Mutating a minibinder against a ribosomal subunit interface protein

The target is the ribosomal subunit interface protein from Formosa, or possibly one domain of it: MELQFEYVNIPKNNYFEYLAEEHLNPLAKKFPIVIEAKVLFKVENTSVNIDNVCLINLKTKESSIVVEAHETSIEQAIHKTSKSLENELQNTYKNN

The starting design is an 83-residue minibinder: PTIEEEVEDLDGDELEEFIEERDLSEDEAGQVAHAVAEQANEERKRRGGRLSRRMRRRIRVALRKFPGIMRRILRHFGFRLPN

Co-folded model of the target and the binder:
Amino acid sequence: MELQFEYVNIPKNNYFEYLAEEHLNPLAKKFPIVIEAKVLFKVENTSVNIDNVCLINLKTKESSIVVEAHETSIEQAIHKTSKSLENELQNTYKNN
Amino acid sequence: PTIEEEVEDLDGDELEEFIEERDLSEDEAGQVAHAVAEQANEERKRRGGRLSRRMRRRIRVALRKFPGIMRRILRHFGFRLPN
């Protein structure tokens, strides 16, 4: 599975890339239709909160699936987006 | 400098002090754990599977401070850990 990473308002982070690979590589093995993923990490500061964003554009042989999560950490955002992708893939491509 | 760069040259005692003096976020703690594990893996590859006493102490500190995430990262790099 091909992975591409983008960073908005945060520096490149090998730990976040490790986390994304740990969650996404099993999905690519479970769903061979998956070709690549573009993963974007973003941090938004507000007056009351730090908003940690993970957006994943997952490309399959048939289409693209885009999921996004806003969490209290990038780790949590990666977890939620990965879970959302798994649910989408199961609903679309599951063979019972 | 990145948190990875900040901890690169710290020995075990210095690393423990760094962690204790700093209020690390969840993501920052993971970055420290990953940096130590990655450096250990590079040393192991360079030294024929061996780790220096300095690196083993850094690993012990990270395992004590971040046991869950450090264990997962070490397993990812192929280290054998007790259950």
């Amino acid at each position: 599975m091909e992975l591409q990473f983008e960073y908005v308002n945060i520096p490149k982070n090998n730990y976040f890339e490790y986390l994304a690979e740990e969650h996404l590589n099993p999905l690519a093995k479970k769903f061979p239709i998956v070709i690549e993923a573009k993963v974007l990490f973003k941090v938004e500061n507000t007056s009351v909160n730090i908003d940690n964003v993970c957006l994943i554009n997952l490309k399959t042989k048939e289409s693209s699936i885009v999921v996004e999560a806003h969490e209290t950490s990038i780790e949590q955002a990666i977890h939620k987006t990965s879970k959302s992708l798994e649910n989408e893939l199961q609903n679309t491509y599951k063979n019972n | 400098p990145t948190i990875e760069e900040e901890v690169e040259d710290l020995d075990g005692d210095e690393l423990e002090e760094f962690i204790e003096e700093r209020d690390l976020s969840e993501d920052e703690a993971g970055q420290v754990a990953h940096a130590v594990a990655e450096q250990a893996n590079e040393e192991r590859k360079r030294r024929g599977g061996r780790l220096s006493r300095r690196m083993r102490r850094r690993i012990r500190v990270a395992l004590r401070k971040f046991p869950g995430i450090m264990r997962r990262i070490l397993r990812h790099f192929g280290f054998r850990l007790p259950n």

The site on the target centers on two helical stretches. One follows loop residue N13 and carries N14 and the aromatic Y15, F16 and Y18. The other follows loop residue S73 and carries I74, the acidic E75 and Q76. The binder faces them with its third and fifth helices.

None of these binders has been made or assayed, so all structures and outcomes are computed predictions. Each mutant is built from, and compared with, the best binder so far, called the working design.

1. How does H34F alter the interaction between binder and target? Prediction: The interaction is enhanced. On the binder's third helix, phenylalanine lies against target N14, Y15 and Y18, just as histidine does. Its larger, less polar ring probably suits the two tyrosines better. H34F enters the working design.

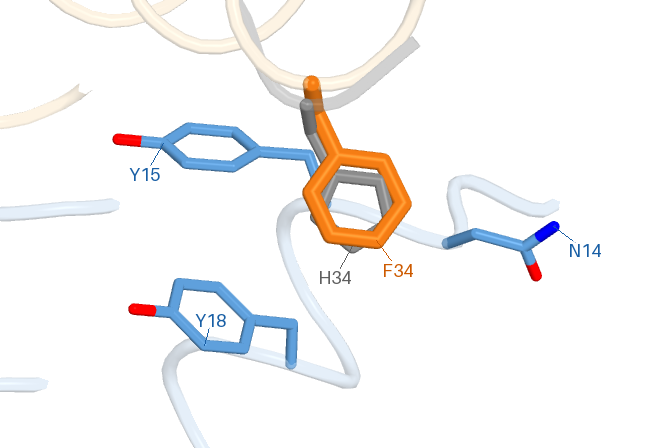
H34F, with the old side chain in gray, the new one in orange and target N14, Y15 and Y18 in blue. Each close-up shows one of several predicted models, with close polar atoms joined by dashes; the text counts only contacts that most of the models share.

2. Should Q31M+H76M be considered a gain-of-binding mutant? Prediction: No, it loses much of its binding. Binder Q31, on the third helix, hydrogen-bonds to target N13 and touches Y15, while binder H76, on the fifth, rests on target Y18. With two methionines, the binder cannot be placed reliably. Losing the hydrogen bond may matter, but either mutation could be responsible.

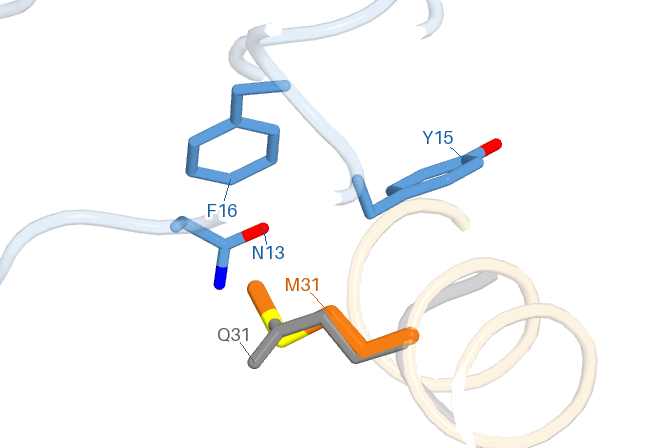
Q31M beside target N13, Y15 and F16.

3. After E26M, does the binder attach better than before? Prediction: No, about as before. Binder E26, on the third helix, sits against the like-charged target E75 and hydrogen-bonds to target Q76. Methionine still touches E75 but gives up both the charge and the bond, changes that may cancel. The mutation is not kept.

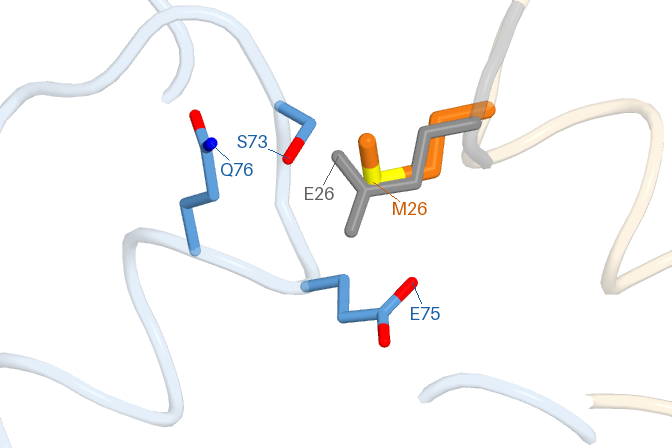
E26M near target S73, E75 and Q76.

4. Gain, loss or no change from E26K+I69K? Prediction: Gain. Lysine at binder position 26 removes the like charge, forgoes the bond to target Q76 and lies against target S73 and E75. On the fifth helix, position 69 trades contact with target Y15 for a salt bridge to E75. Both plausibly suit this acidic spot, and both join the working design.

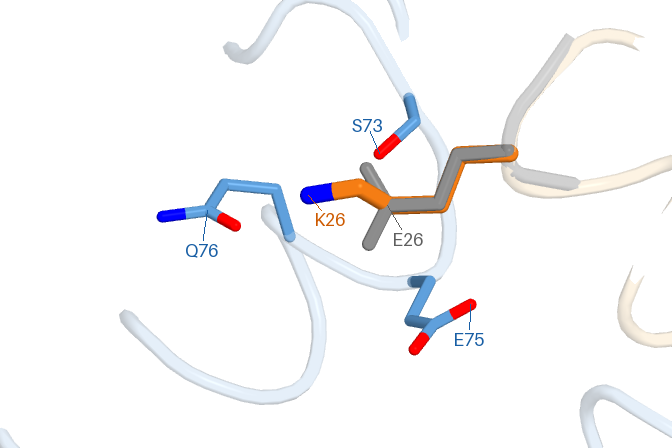
E26K near target S73, E75 and Q76.

5. What does D27Y+F34L do to the interaction? Prediction: It is greatly diminished. Binder D27, on the third helix, nestles against target F16, S73 and I74 and hydrogen-bonds to the backbone of I74 and E75. Tyrosine is probably too bulky there, and leucine removes the ring facing target Y15 and Y18. No dependable complex emerges to help separate these effects.

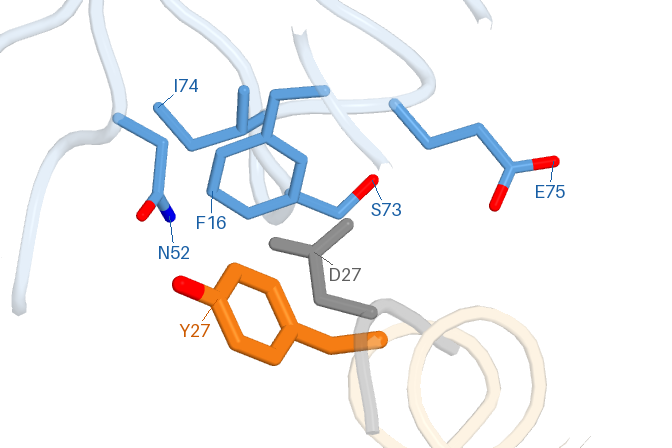
D27Y laid onto the earlier design's pose, with target F16, S73, I74 and E75.

6. Does D27L+I73F count as a gain-of-binding mutant? Prediction: No, binding falls sharply. Leucine cannot make the side-chain hydrogen bonds of binder D27, and phenylalanine may crowd the spot where binder I73, on the fifth helix, meets target Y15 and Y18. Both explanations are tentative, since the mutant's placement is uncertain.

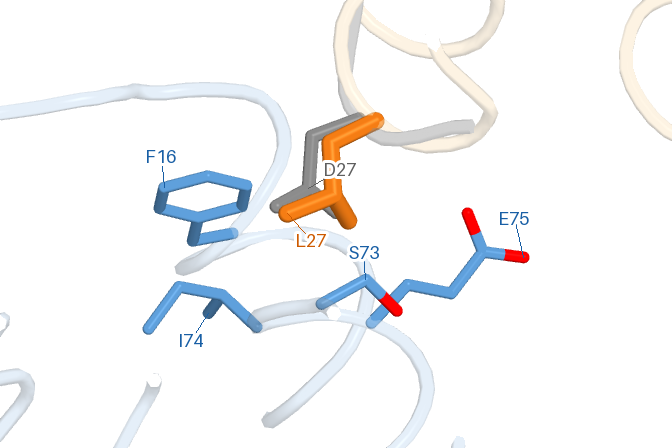
D27L laid onto the earlier design's pose, among target F16, S73, I74 and E75.

7. Does the binder attach better after V32I+P82R? Prediction: Yes, it attaches better. Neither binder position 32, on the third helix, nor 82, in a loop, touches the target consistently before or after. A hydrogen bond appears elsewhere, from E4 on the binder's first helix to target N13, but contacts at the mutated positions do not explain the gain. Both mutations are carried forward.

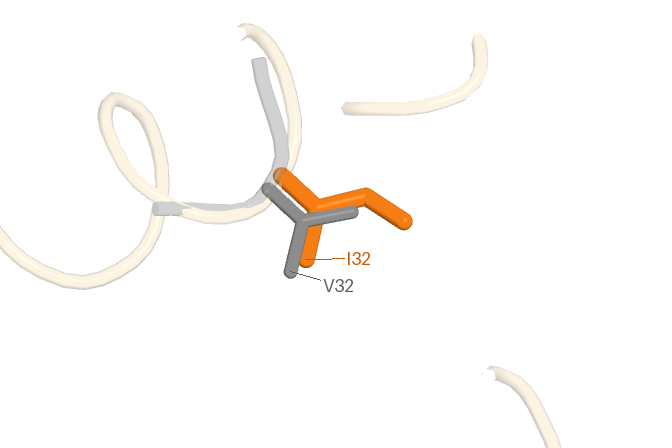
V32I, with no target residue close enough to be drawn.

8. Gain, loss or no change from D27Y+I73M? Prediction: A large loss. The binder gives up the aspartate that holds the target backbone, and a more flexible chain replaces the isoleucine against target Y15 and Y18. The new contacts cannot be established, so the cost of methionine itself is unknown.

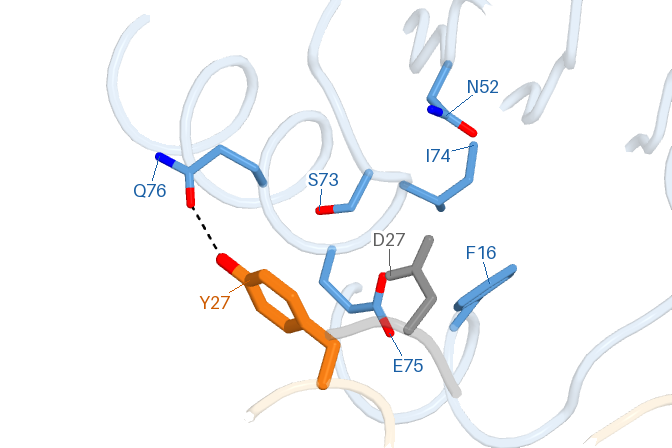
D27Y beside target F16, S73, I74, E75 and Q76.

9. How does E17I+K69L change the interaction? Prediction: It is diminished. Position 17, on the binder's second helix, makes no lasting target contact with either side chain. Leucine at 69 touches target Y15 but gives up the salt bridge to target E75, which suggests that charge is worth more here than nonpolar contact.

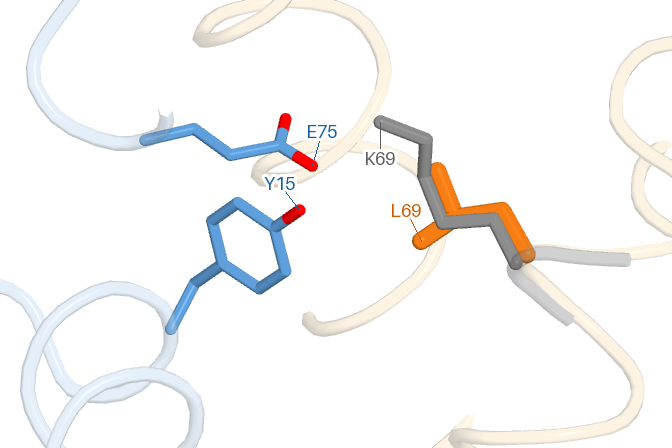
K69L with target Y15 and E75.

10. Is D27N+Q31N a gain-of-binding mutant? Prediction: No, it loses heavily, and no clear binding arrangement is found. Asparagine keeps roughly the shape of binder D27 without its charge, and shortens the side chain at 31 that reaches target N13 and Y15. Both mutations look conservative, but charge, reach or both appear to matter.

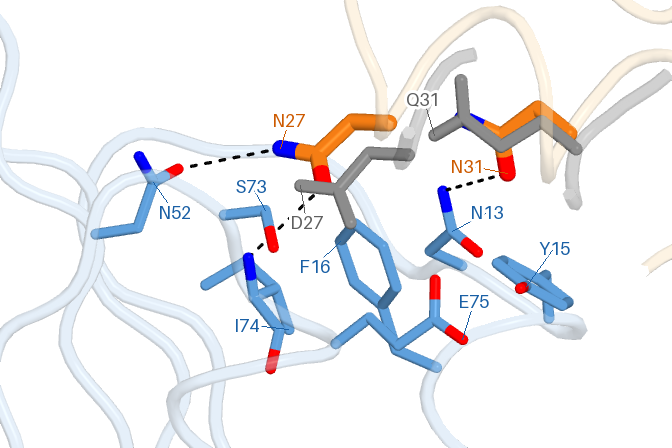
D27N+Q31N with target N13, Y15, F16, I74 and E75.

11. With D27Y alone, does the binder attach better? Prediction: No, it attaches far less well, with no trustworthy fit to the target. This mutation therefore needs no partner to do the predicted damage. Target I74 and E75 begin a helix, where exposed backbone NH groups typically welcome a small, negative acceptor. That may be why aspartate suits the spot despite the nearby charge of E75.

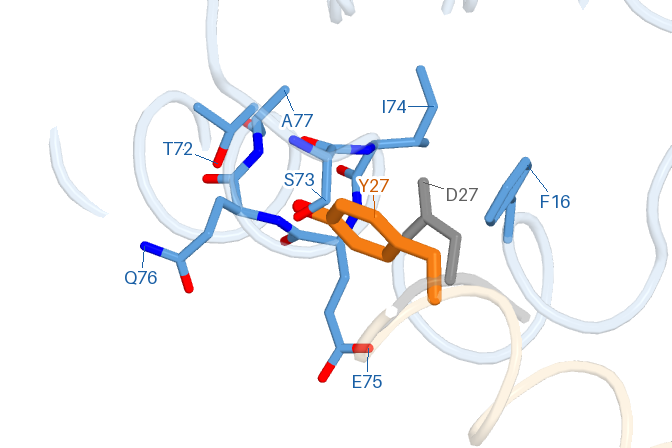
D27Y laid onto the earlier design's pose, near target F16 and T72 through A77.

12. Gain, loss or no change from G30V+E38V? Prediction: A severe loss. On the binder's third helix, G30 only grazes target Y15, and E38 hydrogen-bonds to target N14. Valine may not fit where glycine sits, and it cannot replace the glutamate's bond. The complex is too uncertain to show which matters more.

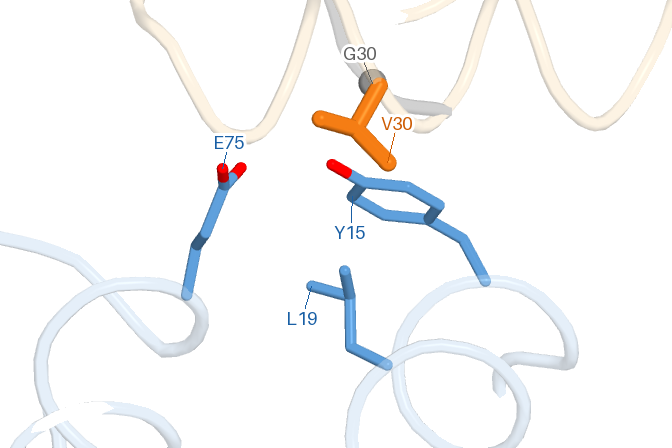
G30V laid onto the earlier design's pose, with target Y15, L19 and E75.

13. How does D27P+R72M affect the interaction? Prediction: It is much diminished, and the binder's position is unresolved. Proline removes the hydrogen bonds to the backbone of target I74 and E75 and may distort the binder's helix. Binder R72, on the fifth helix, merely brushes target Y18, so D27P is the likelier cause, though it is not isolated.

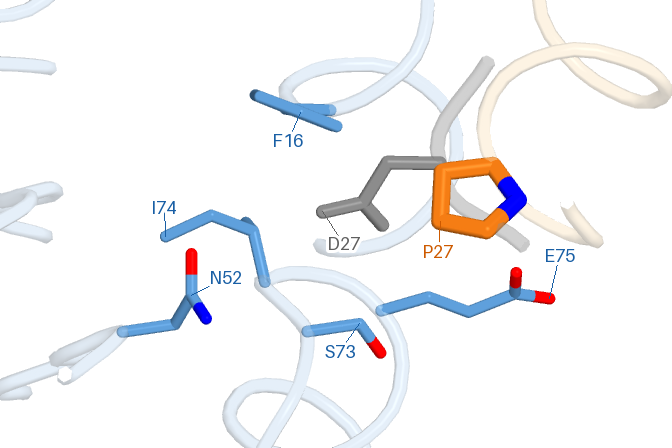
D27P beside target F16, S73, I74 and E75.

14. Should K26Y+G30M be considered a gain-of-binding mutant? Prediction: No, binding drops steeply, leaving no convincing complex. Tyrosine removes a positive charge beside target E75, while methionine adds a long side chain near target Y15. As with G30V, crowding at binder position 30 is plausible, but each comes with a second mutation.

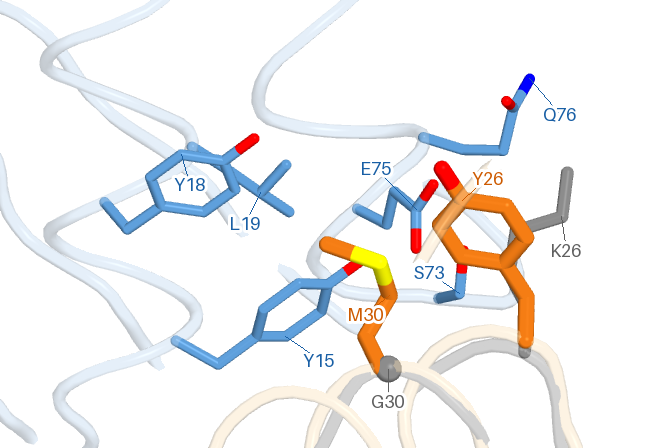
K26Y+G30M laid onto the earlier design's pose, with target Y15, Y18, S73 and E75.

15. After E4G+D27I, does the binder attach better? Prediction: No, far less well. Glycine removes the side chain bonded to target N13, and branched, nonpolar isoleucine offers no acceptor to the backbone of target I74 and E75. The mutant has no well-defined position, in keeping with the earlier replacements of binder D27.

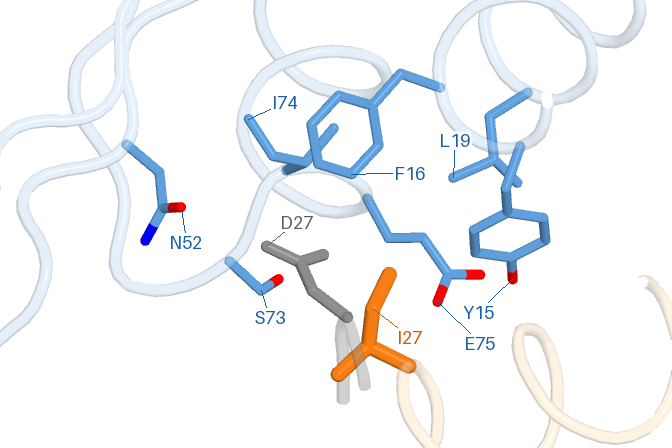
D27I among target Y15, F16, S73, I74 and E75.

16. Gain, loss or no change from D27Q+K69F? Prediction: A large loss. Glutamine keeps the backbone hydrogen bonds and touches target F16, but no longer fits closely against target S73 and I74. Phenylalanine at 69 loses the salt bridge and finds no stable contact, and binder I73 leaves target Y15. A new salt bridge from binder K26 to target E75 does not make up the difference. The backbone bonds alone seem insufficient.

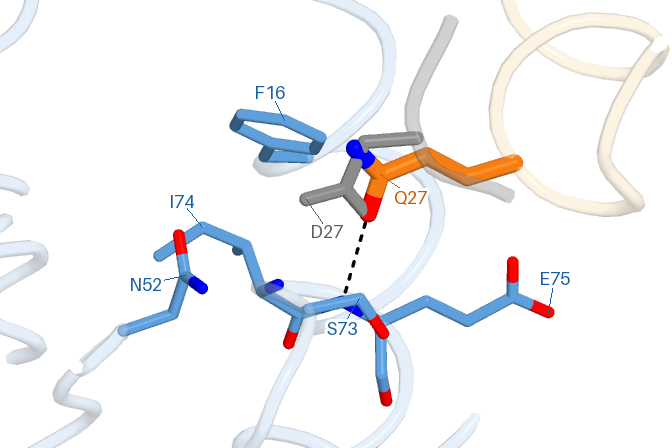
D27Q beside target F16, S73, I74 and E75.

17. How does K26E+K69I alter the interaction? Prediction: It is diminished. Restoring these starting residues returns a negative charge to the side of target E75 and swaps the salt bridge for contact with target Y15. This mirrors mutant 4 and supports keeping the lysines as a pair.

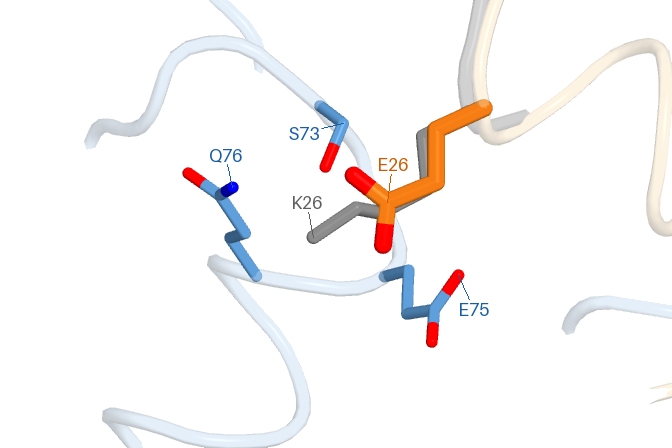
K26E near target S73, E75 and Q76.

The best design overall is mutant 7, which carries E26K+V32I+H34F+I69K+P82R. Its interface is modelled with confidence, and it is predicted to bind far better than the starting design.

Its sequence is: PTIEEEVEDLDGDELEEFIEERDLSKDEAGQIAFAVAEQANEERKRRGGRLSRRMRRRIRVALRKFPGKMRRILRHFGFRLRN

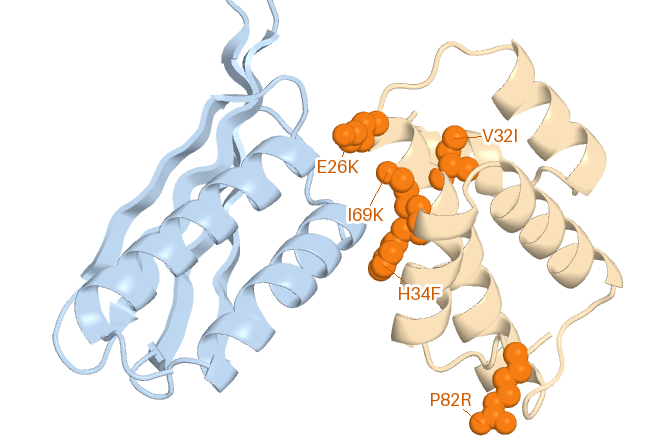
The final complex, with the target in pale blue, the binder in pale orange and side chains that differ from the start as orange spheres.

What does this target want from a binder? The predictions favor, most consistently, an aspartate at binder position 27 against the backbone of target I74 and E75. They also favor phenylalanine at 34 against target Y15 and Y18, and lysines at 26 and 69 around target E75, with 69 supplying the salt bridge.

Binder Q31, I73 and H76 complete the cover of the target's tyrosines, while binder E4 and E38 hydrogen-bond to target N13 and N14, respectively. These five are changed only in double mutants, so their individual worth is uncertain. V32I+P82R is favored as a pair, without steady target contact of its own.

The predictions argue against replacing binder D27 and against trading the lysine at 69 for a nonpolar residue. With less certainty, they discourage an acid at 26 and added bulk in place of binder G30.